Interface edits in a nanobody designed against bacterial cytidine deaminase

Target, bacterial cytidine deaminase: MSSNGGTTSPGDEDLVRIASLTRQRAYAPYSQYRVGAAIRTRRGKVTAGANVENASYGLTVCAERNAVFQAVNAGEKGFEVIAVVADDLPRPCGACLQVLTEFCEPELRVILASAAGAREVARLADLLPRPFKLEQRD

Starting nanobody, numbered sequentially: QVQLQESGGGLVQAGGSLRLSCAASGTTLSNNMMGWYRQAPGKEREFVATILGVDLTEYADSVKGRFTISRDNAKNTVYLQMNSLKPEDTAVYYCAVIQLSQFLSRYWGQGTQVTVSS

In silico complex, binder last:
């Protein structure tokens, strides 16, 4: 540890903490299932989001998408890790994994955490090994 | 330069109370995540409490209902109110700030000793 006034870079546990705190901002009146997410770029920038439900469930936006969309709109690129926190150990849905694949490399680390402290770390490619892709046209 | 100065530690009998303070300089607390951690002899440093923004707080299970984190933005200070202290709470308590306004980074204070006698 650094001496008084020194600095340390936050590790993965700070990211999980940010996701956990952000989870408290979820709008989930229908399911009561609150999820928080925080994504970090390779240069250390973080954005965080929580799920926002809609009565028409197909319009619900998950925490992972809210976090990554915020980063993309801010011009961020090069993501290294995302933390996702829920009451139980969360399983990102296929839609969220597909969105992550659009912007993130297969090596993206996905930290799945429960409120009680359970942890699982996976690579994005392990969670969605063959995502849908389109080639850009000329 | 970010500096954190803890105060308020000391010796207290079990069942007693203490209030720790952490004064920050070189950063503004209102935009950052603040936390309290503790390290007992021979153990790794462990999470105690955190606050983000005005009212987003979390606590370790071992301290829930007994400890309260709060902040005073005008004094740029975060507090840990510790009630119903147990000998198991004996540790060096550290304040941390996790900056969010630039790159995610963490700074530590020097720590303050809390000793709870039976």
């Amino acid at each position: 540890m650094s001496s008084n006034g020194g600095t340390t870079s936050p590790g993965d546990e700070d990211l999980v903490r940010i996701a956990s705190l952000t989870r408290q901002r979820a709008y989930a009146p229908y399911s009561q299932y609150r999820v928080g997410a925080a994504i970090r770029t390779r240069r250390g920038k973080v954005t965080a989001g929580a799920n926002v439900e809609n009565a028409s469930y197909g319009l619900t936006v998950c925490a992972e998408r809210n976090a990554v969309f915020q980063a993309v709109n801010a011009g961020e690129k090069g993501f290294e890790v995302i933390a996702v926190v829920a009451d139980d150990l969360p399983r990102p849905c296929g839609a969220c994994l597909q969105v992550l694949t659009e912007f993130c490399e297969p090596e993206l680390r996905v930290i799945l955490a429960s409120a009680a402290g359970a942890r699982e770390v996976a690579r994005l490619a392990d969670l969605l090994p063959r995502p849908f892709k389109l080639e850009q046209r000329d | 330069q970010v500096q954190l100065q803890e105060s308020g530690g000391g010796l207290v009998q079990a069942g007693g109370s203490l209030r720790l303070s952490c004064a920050a300089s070189g950063t503004t607390l209102s935009n950052n995540m603040m936390g309290w951690y503790r390290q007992a002899p021979g153990k790794e440093r462990e999470f105690v409490a955190t606050i983000l923004g005005v009212d987003l707080t979390e606590y370790a299970d071992s301290v829930k209902g007994r400890f309260t984190i709060s902040r005073d933005n005008a004094k740029n200070t975060v507090y840990l109110q510790m009630n119903s202290l147990k000998p198991e709470d004996t540790a060096v308590y550290y304040c941390a700030v996790i900056q969010l306004s630039q790159f995610l980074s963490r700074y530590w204070g020097q720590g303050t000793q809390v000793t709870v006698s039976s």

All structures and binding effects described here are computed predictions, not measurements.

With the binder edits leucine 52 to alanine, aspartate 55 to threonine and leucine 100 to tyrosine, predicted binding holds about steady, and the starting design remains the current lead. In a shifted pose, Tyr100 in CDR3 leaves target Ile18 to lie against Leu21 and Arg25 and hydrogen-bond to Thr22. In CDR2, Ala52 still touches target Leu21, but Thr55 loses the salt bridge to target Arg25. Gains and losses may cancel.

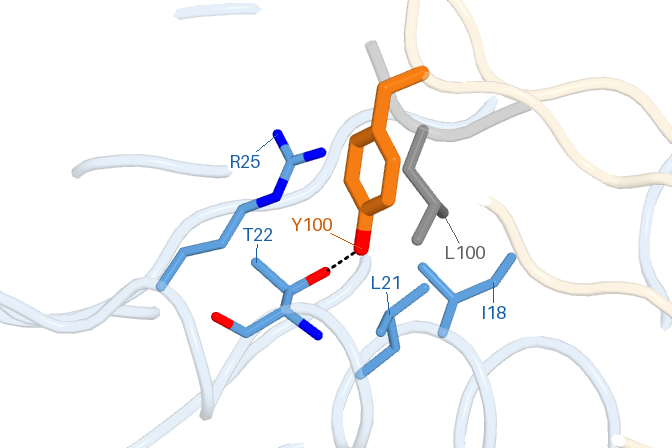
Leucine 100 to tyrosine (old side chain gray, new orange) near target Ile18, Leu21, Thr22 and Arg25 (blue), with the old binder overlaid on the new pose. Here and below, any dashes link polar atoms that lie close in one sampled model; a bond that most other predictions lack is treated as absent in the text.

Consider glutamate 58 to leucine and arginine 106 to histidine. Relative to the current lead, predicted affinity is lowered. Leu58 in CDR2 still touches target Arg17 and Ser20, but without the respective salt bridge and hydrogen bond. His106 in CDR3 replaces the salt bridge to target Asp14 with a hydrogen bond. This target helix appears to prefer charged partners.

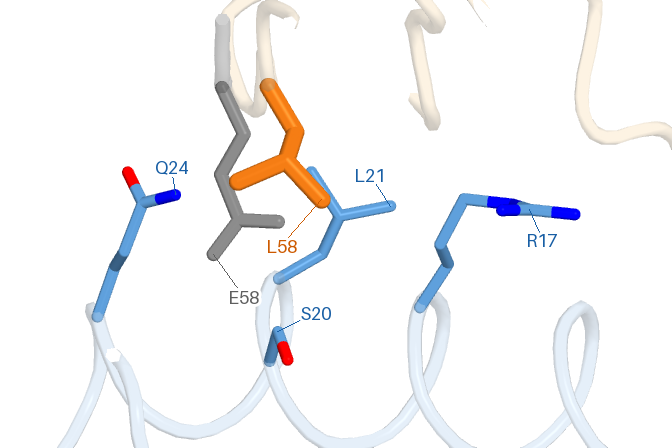
Glutamate 58 to leucine, near target Arg17, Ser20, Leu21 and Gln24.

Swapped into the current lead, aspartate 55 to serine, leucine 104 to serine and arginine 106 to asparagine severely impair modelled binding. No reliable pose emerges. Plausible causes are the removal of charges paired with target Arg25 and Asp14, and of a CDR3 leucine resting against target Arg40 and Val46.

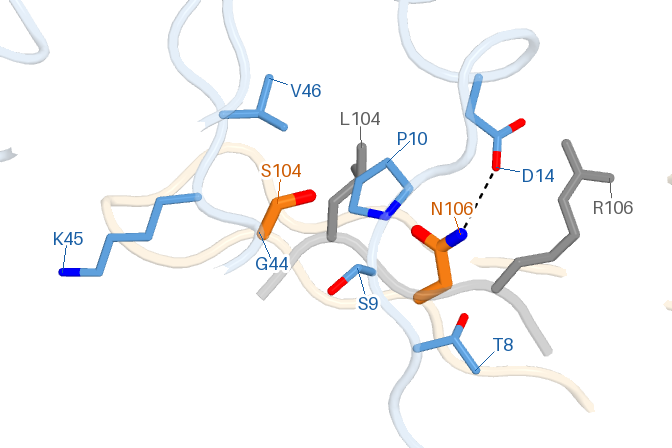
Leucine 104 to serine and arginine 106 to asparagine, near target Asp14, Gly44 and Val46.

Should leucine 52 to isoleucine, leucine 100 to valine and tyrosine 107 to lysine be introduced, recognition is expected to deteriorate sharply. The mutant's placement is uncertain. Beta-branched side chains may fit target Leu21 and Ile18 less well than the leucines do. Binder Tyr107 has no consistent target contact to explain any contribution.

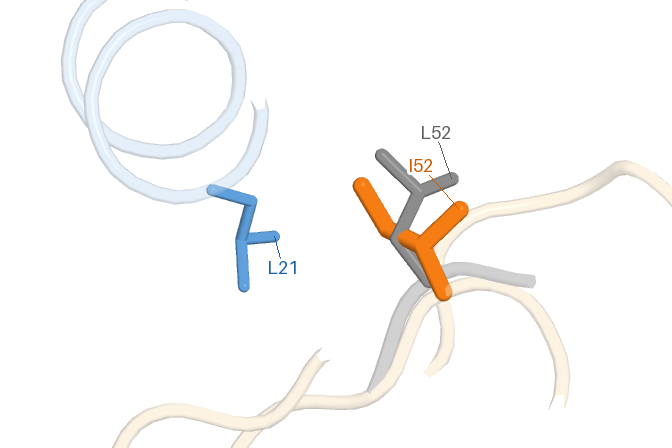
Leucine 52 to isoleucine, overlaid on the earlier pose beside target Leu21.

With aspartate 55 to leucine and arginine 106 to histidine, predicted binding weakens greatly, and the complex is poorly defined. The original side chains form salt bridges with target Arg25 and Asp14, at opposite ends of the contacted helix, so losing both may leave the binder unanchored.

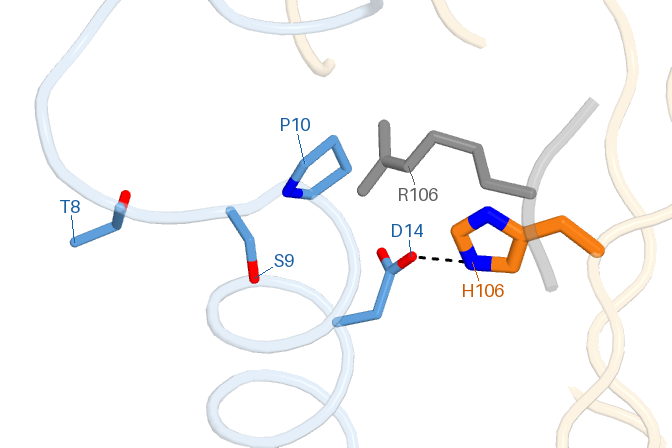
Arginine 106 to histidine, near target Pro10 and Asp14.

Consider methionine 33 to tryptophan, aspartate 55 to glutamine and glutamate 58 to tryptophan. Computed affinity falls far below that of the current lead, with no dependable pose. Binder Met33 in CDR1 and Glu58 both meet target Arg17 and Leu21, where bulky indole rings may not fit. The acidic partners of target Arg17 and Arg25 also disappear.

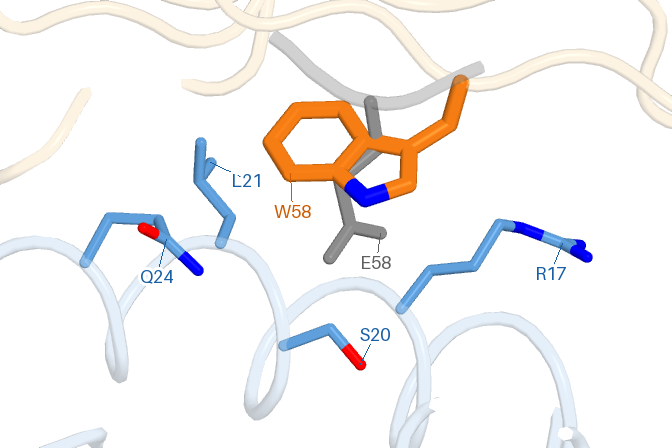
Glutamate 58 to tryptophan, near target Arg17, Ser20, Leu21 and Gln24.

Placed in the current lead, leucine 56 to methionine and leucine 104 to phenylalanine scarcely alter predicted binding and are not retained. The pose shifts, and Met56 in CDR2 gives up target Leu21, Gln24 and Arg25. Phe104 spreads across target Ile18, Val46, Thr47 and Ala48, and its backbone hydrogen bond moves from target Gly44 to Val46. The larger ring may offset the lost helix packing.

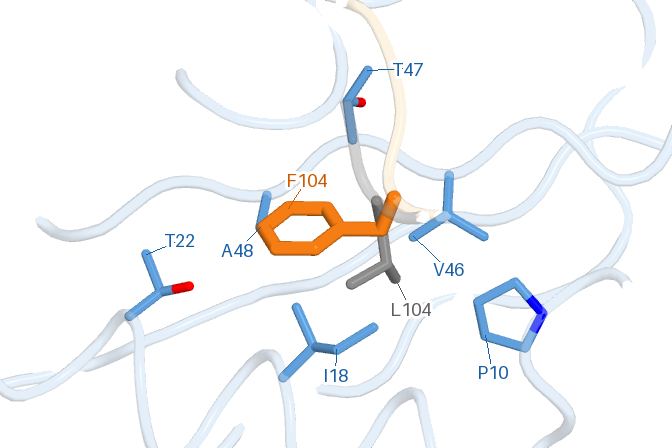
Leucine 104 to phenylalanine, near target Ile18, Val46, Thr47 and Ala48, with the old binder overlaid.

Should leucine 56 to glutamate, isoleucine 98 to valine and arginine 106 to alanine be combined, recognition is predicted to deteriorate greatly. The model cannot place this mutant reliably. Glu56 would bring charge beside hydrophobic target Leu21, and Ala106 cannot pair with target Asp14. Binder Ile98 only grazes that aspartate, so its role is unclear.

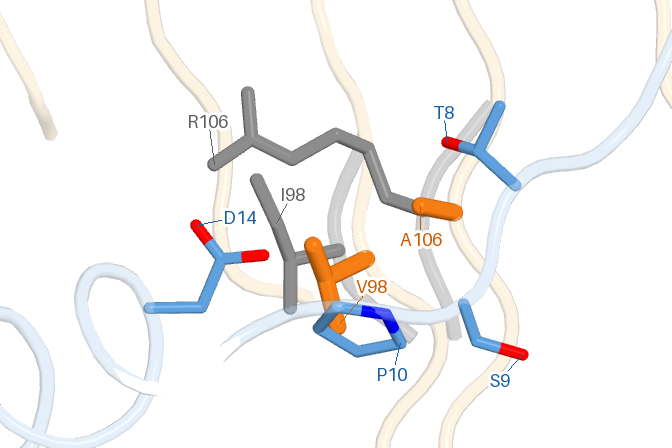
Arginine 106 to alanine and isoleucine 98 to valine, overlaid on the earlier pose near target Pro10 and Asp14.

With leucine 29 to valine, glycine 53 to asparagine and phenylalanine 103 to tyrosine, predicted binding improves, and this mutant becomes the current lead. Tyr103 in CDR3 stays against target Arg43 and Gly44 and adds a hydrogen bond to the Arg42 backbone, presumably through its hydroxyl. It takes over the backbone bond to target Gly44 from binder Leu104, while binder Leu100 gains one to target Val46. Positions 29 and 53 make no lasting target contact, although they could influence loop shape.

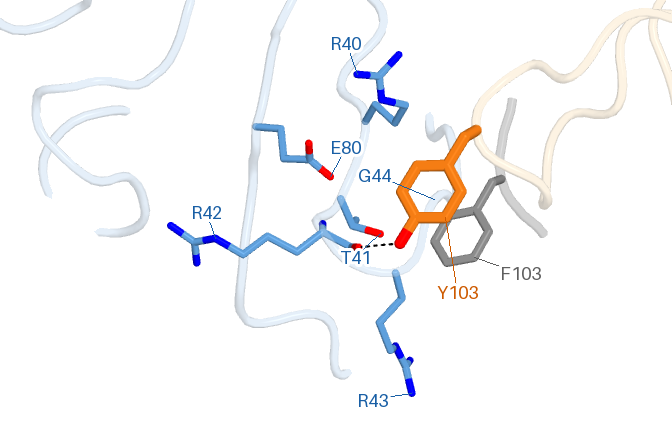
Phenylalanine 103 to tyrosine, near target Arg42, Arg43 and Gly44, with the old binder overlaid.

Consider methionine 33 to leucine, valine 54 to aspartate and threonine 57 to isoleucine. Against the current lead, modelled affinity is greatly lowered. Leu33 keeps target Arg17 but loses Asp14, Ile18 and Leu21. In CDR2, Ile57 preserves the backbone hydrogen bond to target Gln24, and position 54 remains unengaged. CDR3 loses its bonds to target Arg42 and Val46, which the local contacts do not explain.

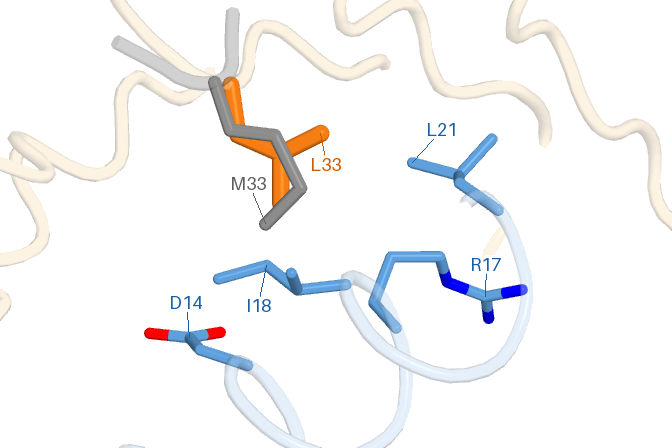
Methionine 33 to leucine, near target Asp14, Arg17, Ile18 and Leu21.

Swapped into the current lead, aspartate 55 to asparagine, serine 101 to valine and tyrosine 103 to histidine strongly impair predicted binding. Asn55 loses the salt bridge to target Arg25, and Val101 loses faint contacts around target Gly44. His103 retains only packing against that glycine, perhaps because it is too short to reach target Arg42. The backbone bond from binder Leu100 to target Val46 also disappears.

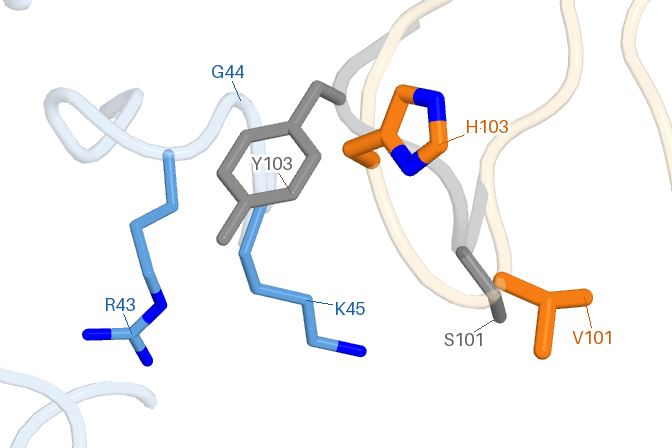
Tyrosine 103 to histidine and serine 101 to valine, near target Arg43, Gly44 and Lys45, with the old binder overlaid.

Should leucine 52 to arginine and leucine 100 to alanine be introduced, recognition is expected to worsen sharply. No clear pose results. Arg52 would set a charge against target Leu21, while Ala100 removes most of the side chain covering target Ile18. Either could undermine hydrophobic packing on the helix.

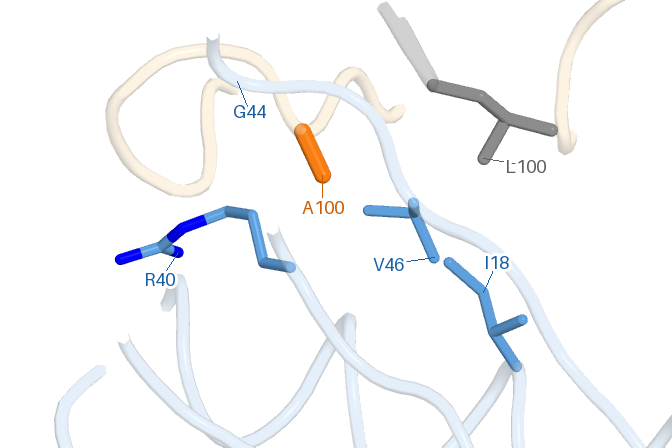
Leucine 100 to alanine, overlaid on the earlier pose near target Ile18 and Val46.

With methionine 33 to arginine, threonine 50 to aspartate and leucine 104 to tryptophan, computed binding weakens drastically, and the geometry is uncertain. Arg33 may repel target Arg17, and framework Asp50 may bury a charge beside target Leu21. Trp104 may overfill the leucine's place against target Asp14, Leu15 and Val46.

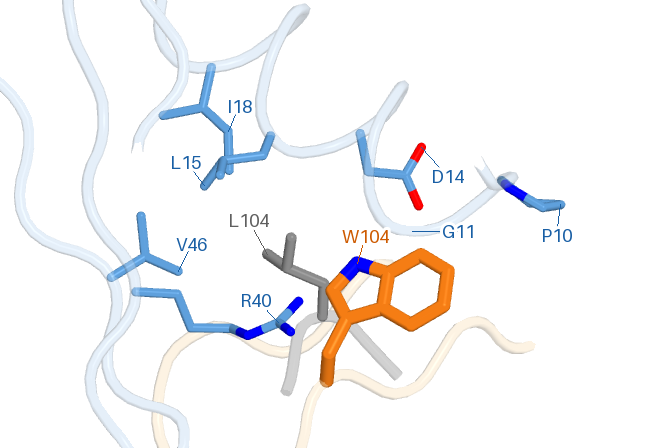
Leucine 104 to tryptophan, overlaid on the earlier pose near target Asp14, Leu15 and Val46.

Consider methionine 33 to leucine, serine 101 to asparagine and glutamine 102 to asparagine. Predicted affinity is raised, and this mutant becomes the current lead. In CDR3, Asn102 turns a glancing contact with target Gly44 into a backbone hydrogen bond, while position 101 still only brushes the target. Leu33 again keeps just target Arg17. The asparagines may favor a loop shape suited to backbone pairing, and the earlier loss with Leu33 probably depends on its accompanying edits.

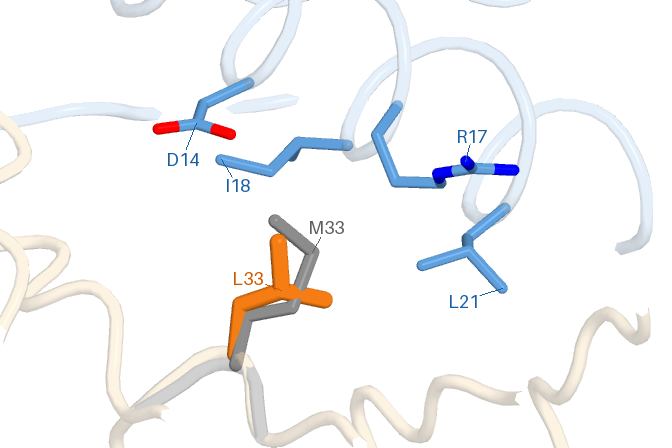
Methionine 33 to leucine, beside target Asp14, Arg17, Ile18 and Leu21.

Added to the current lead, isoleucine 98 to threonine and serine 105 to lysine boost predicted binding and are both kept. Thr98 in CDR3 maintains packing against target Asp14 and adds a hydrogen bond, as suits a hydroxyl beside a carboxylate. Binder Leu33, Asn101 and Leu104 gain packing with target Asp14, Lys45 and Gly11, respectively. Position 105 makes no consistent contact before or after, but an indirect contribution remains possible.

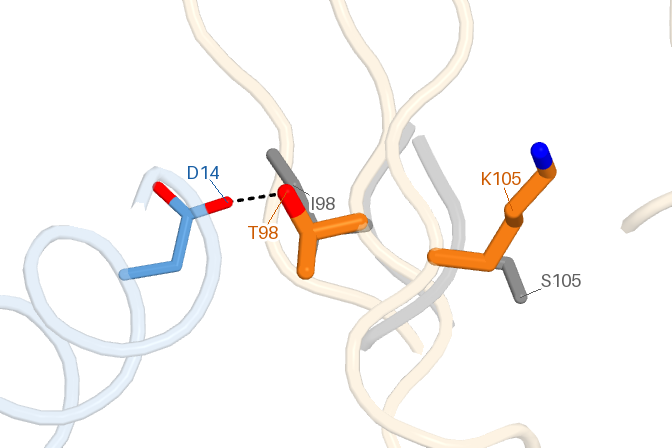
Isoleucine 98 to threonine and serine 105 to lysine, with target Asp14.

This mutant is the best design overall and is predicted to bind far better than the starting nanobody. It carries forward Val29, Leu33, Asn53, Thr98, Asn101, Asn102, Tyr103 and Lys105.

Final nanobody: QVQLQESGGGLVQAGGSLRLSCAASGTTVSNNLMGWYRQAPGKEREFVATILNVDLTEYADSVKGRFTISRDNAKNTVYLQMNSLKPEDTAVYYCAVTQLNNYLKRYWGQGTQVTVSS

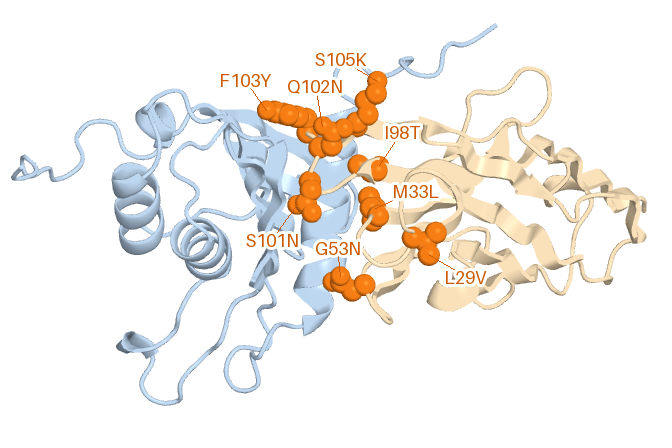
The final complex, with the target pale blue, the binder pale orange and side chains that differ from the start as orange spheres.

Along the target helix, the predictions favor complementary charges around a hydrophobic patch. Binder Glu58 pairs with target Arg17, while binder Arg106 and the small polar Thr98 engage target Asp14. Binder leucines 33, 52, 56 and 100 cover target Ile18 and Leu21. An acid at binder position 55 appears less essential, since its salt bridge is absent from the final interface.

At the neighboring target loop and strand, the predictions favor tyrosine at binder position 103, leucine or possibly phenylalanine at 104, and a CDR3 backbone that bonds to target Gly44 and Val46. They disfavor removing the charges at binder positions 58 and 106, adding charge or tryptophan to the hydrophobic contacts, and shrinking positions 100, 103 or 104. Because every mutant combines edits, these single-position preferences remain inferences.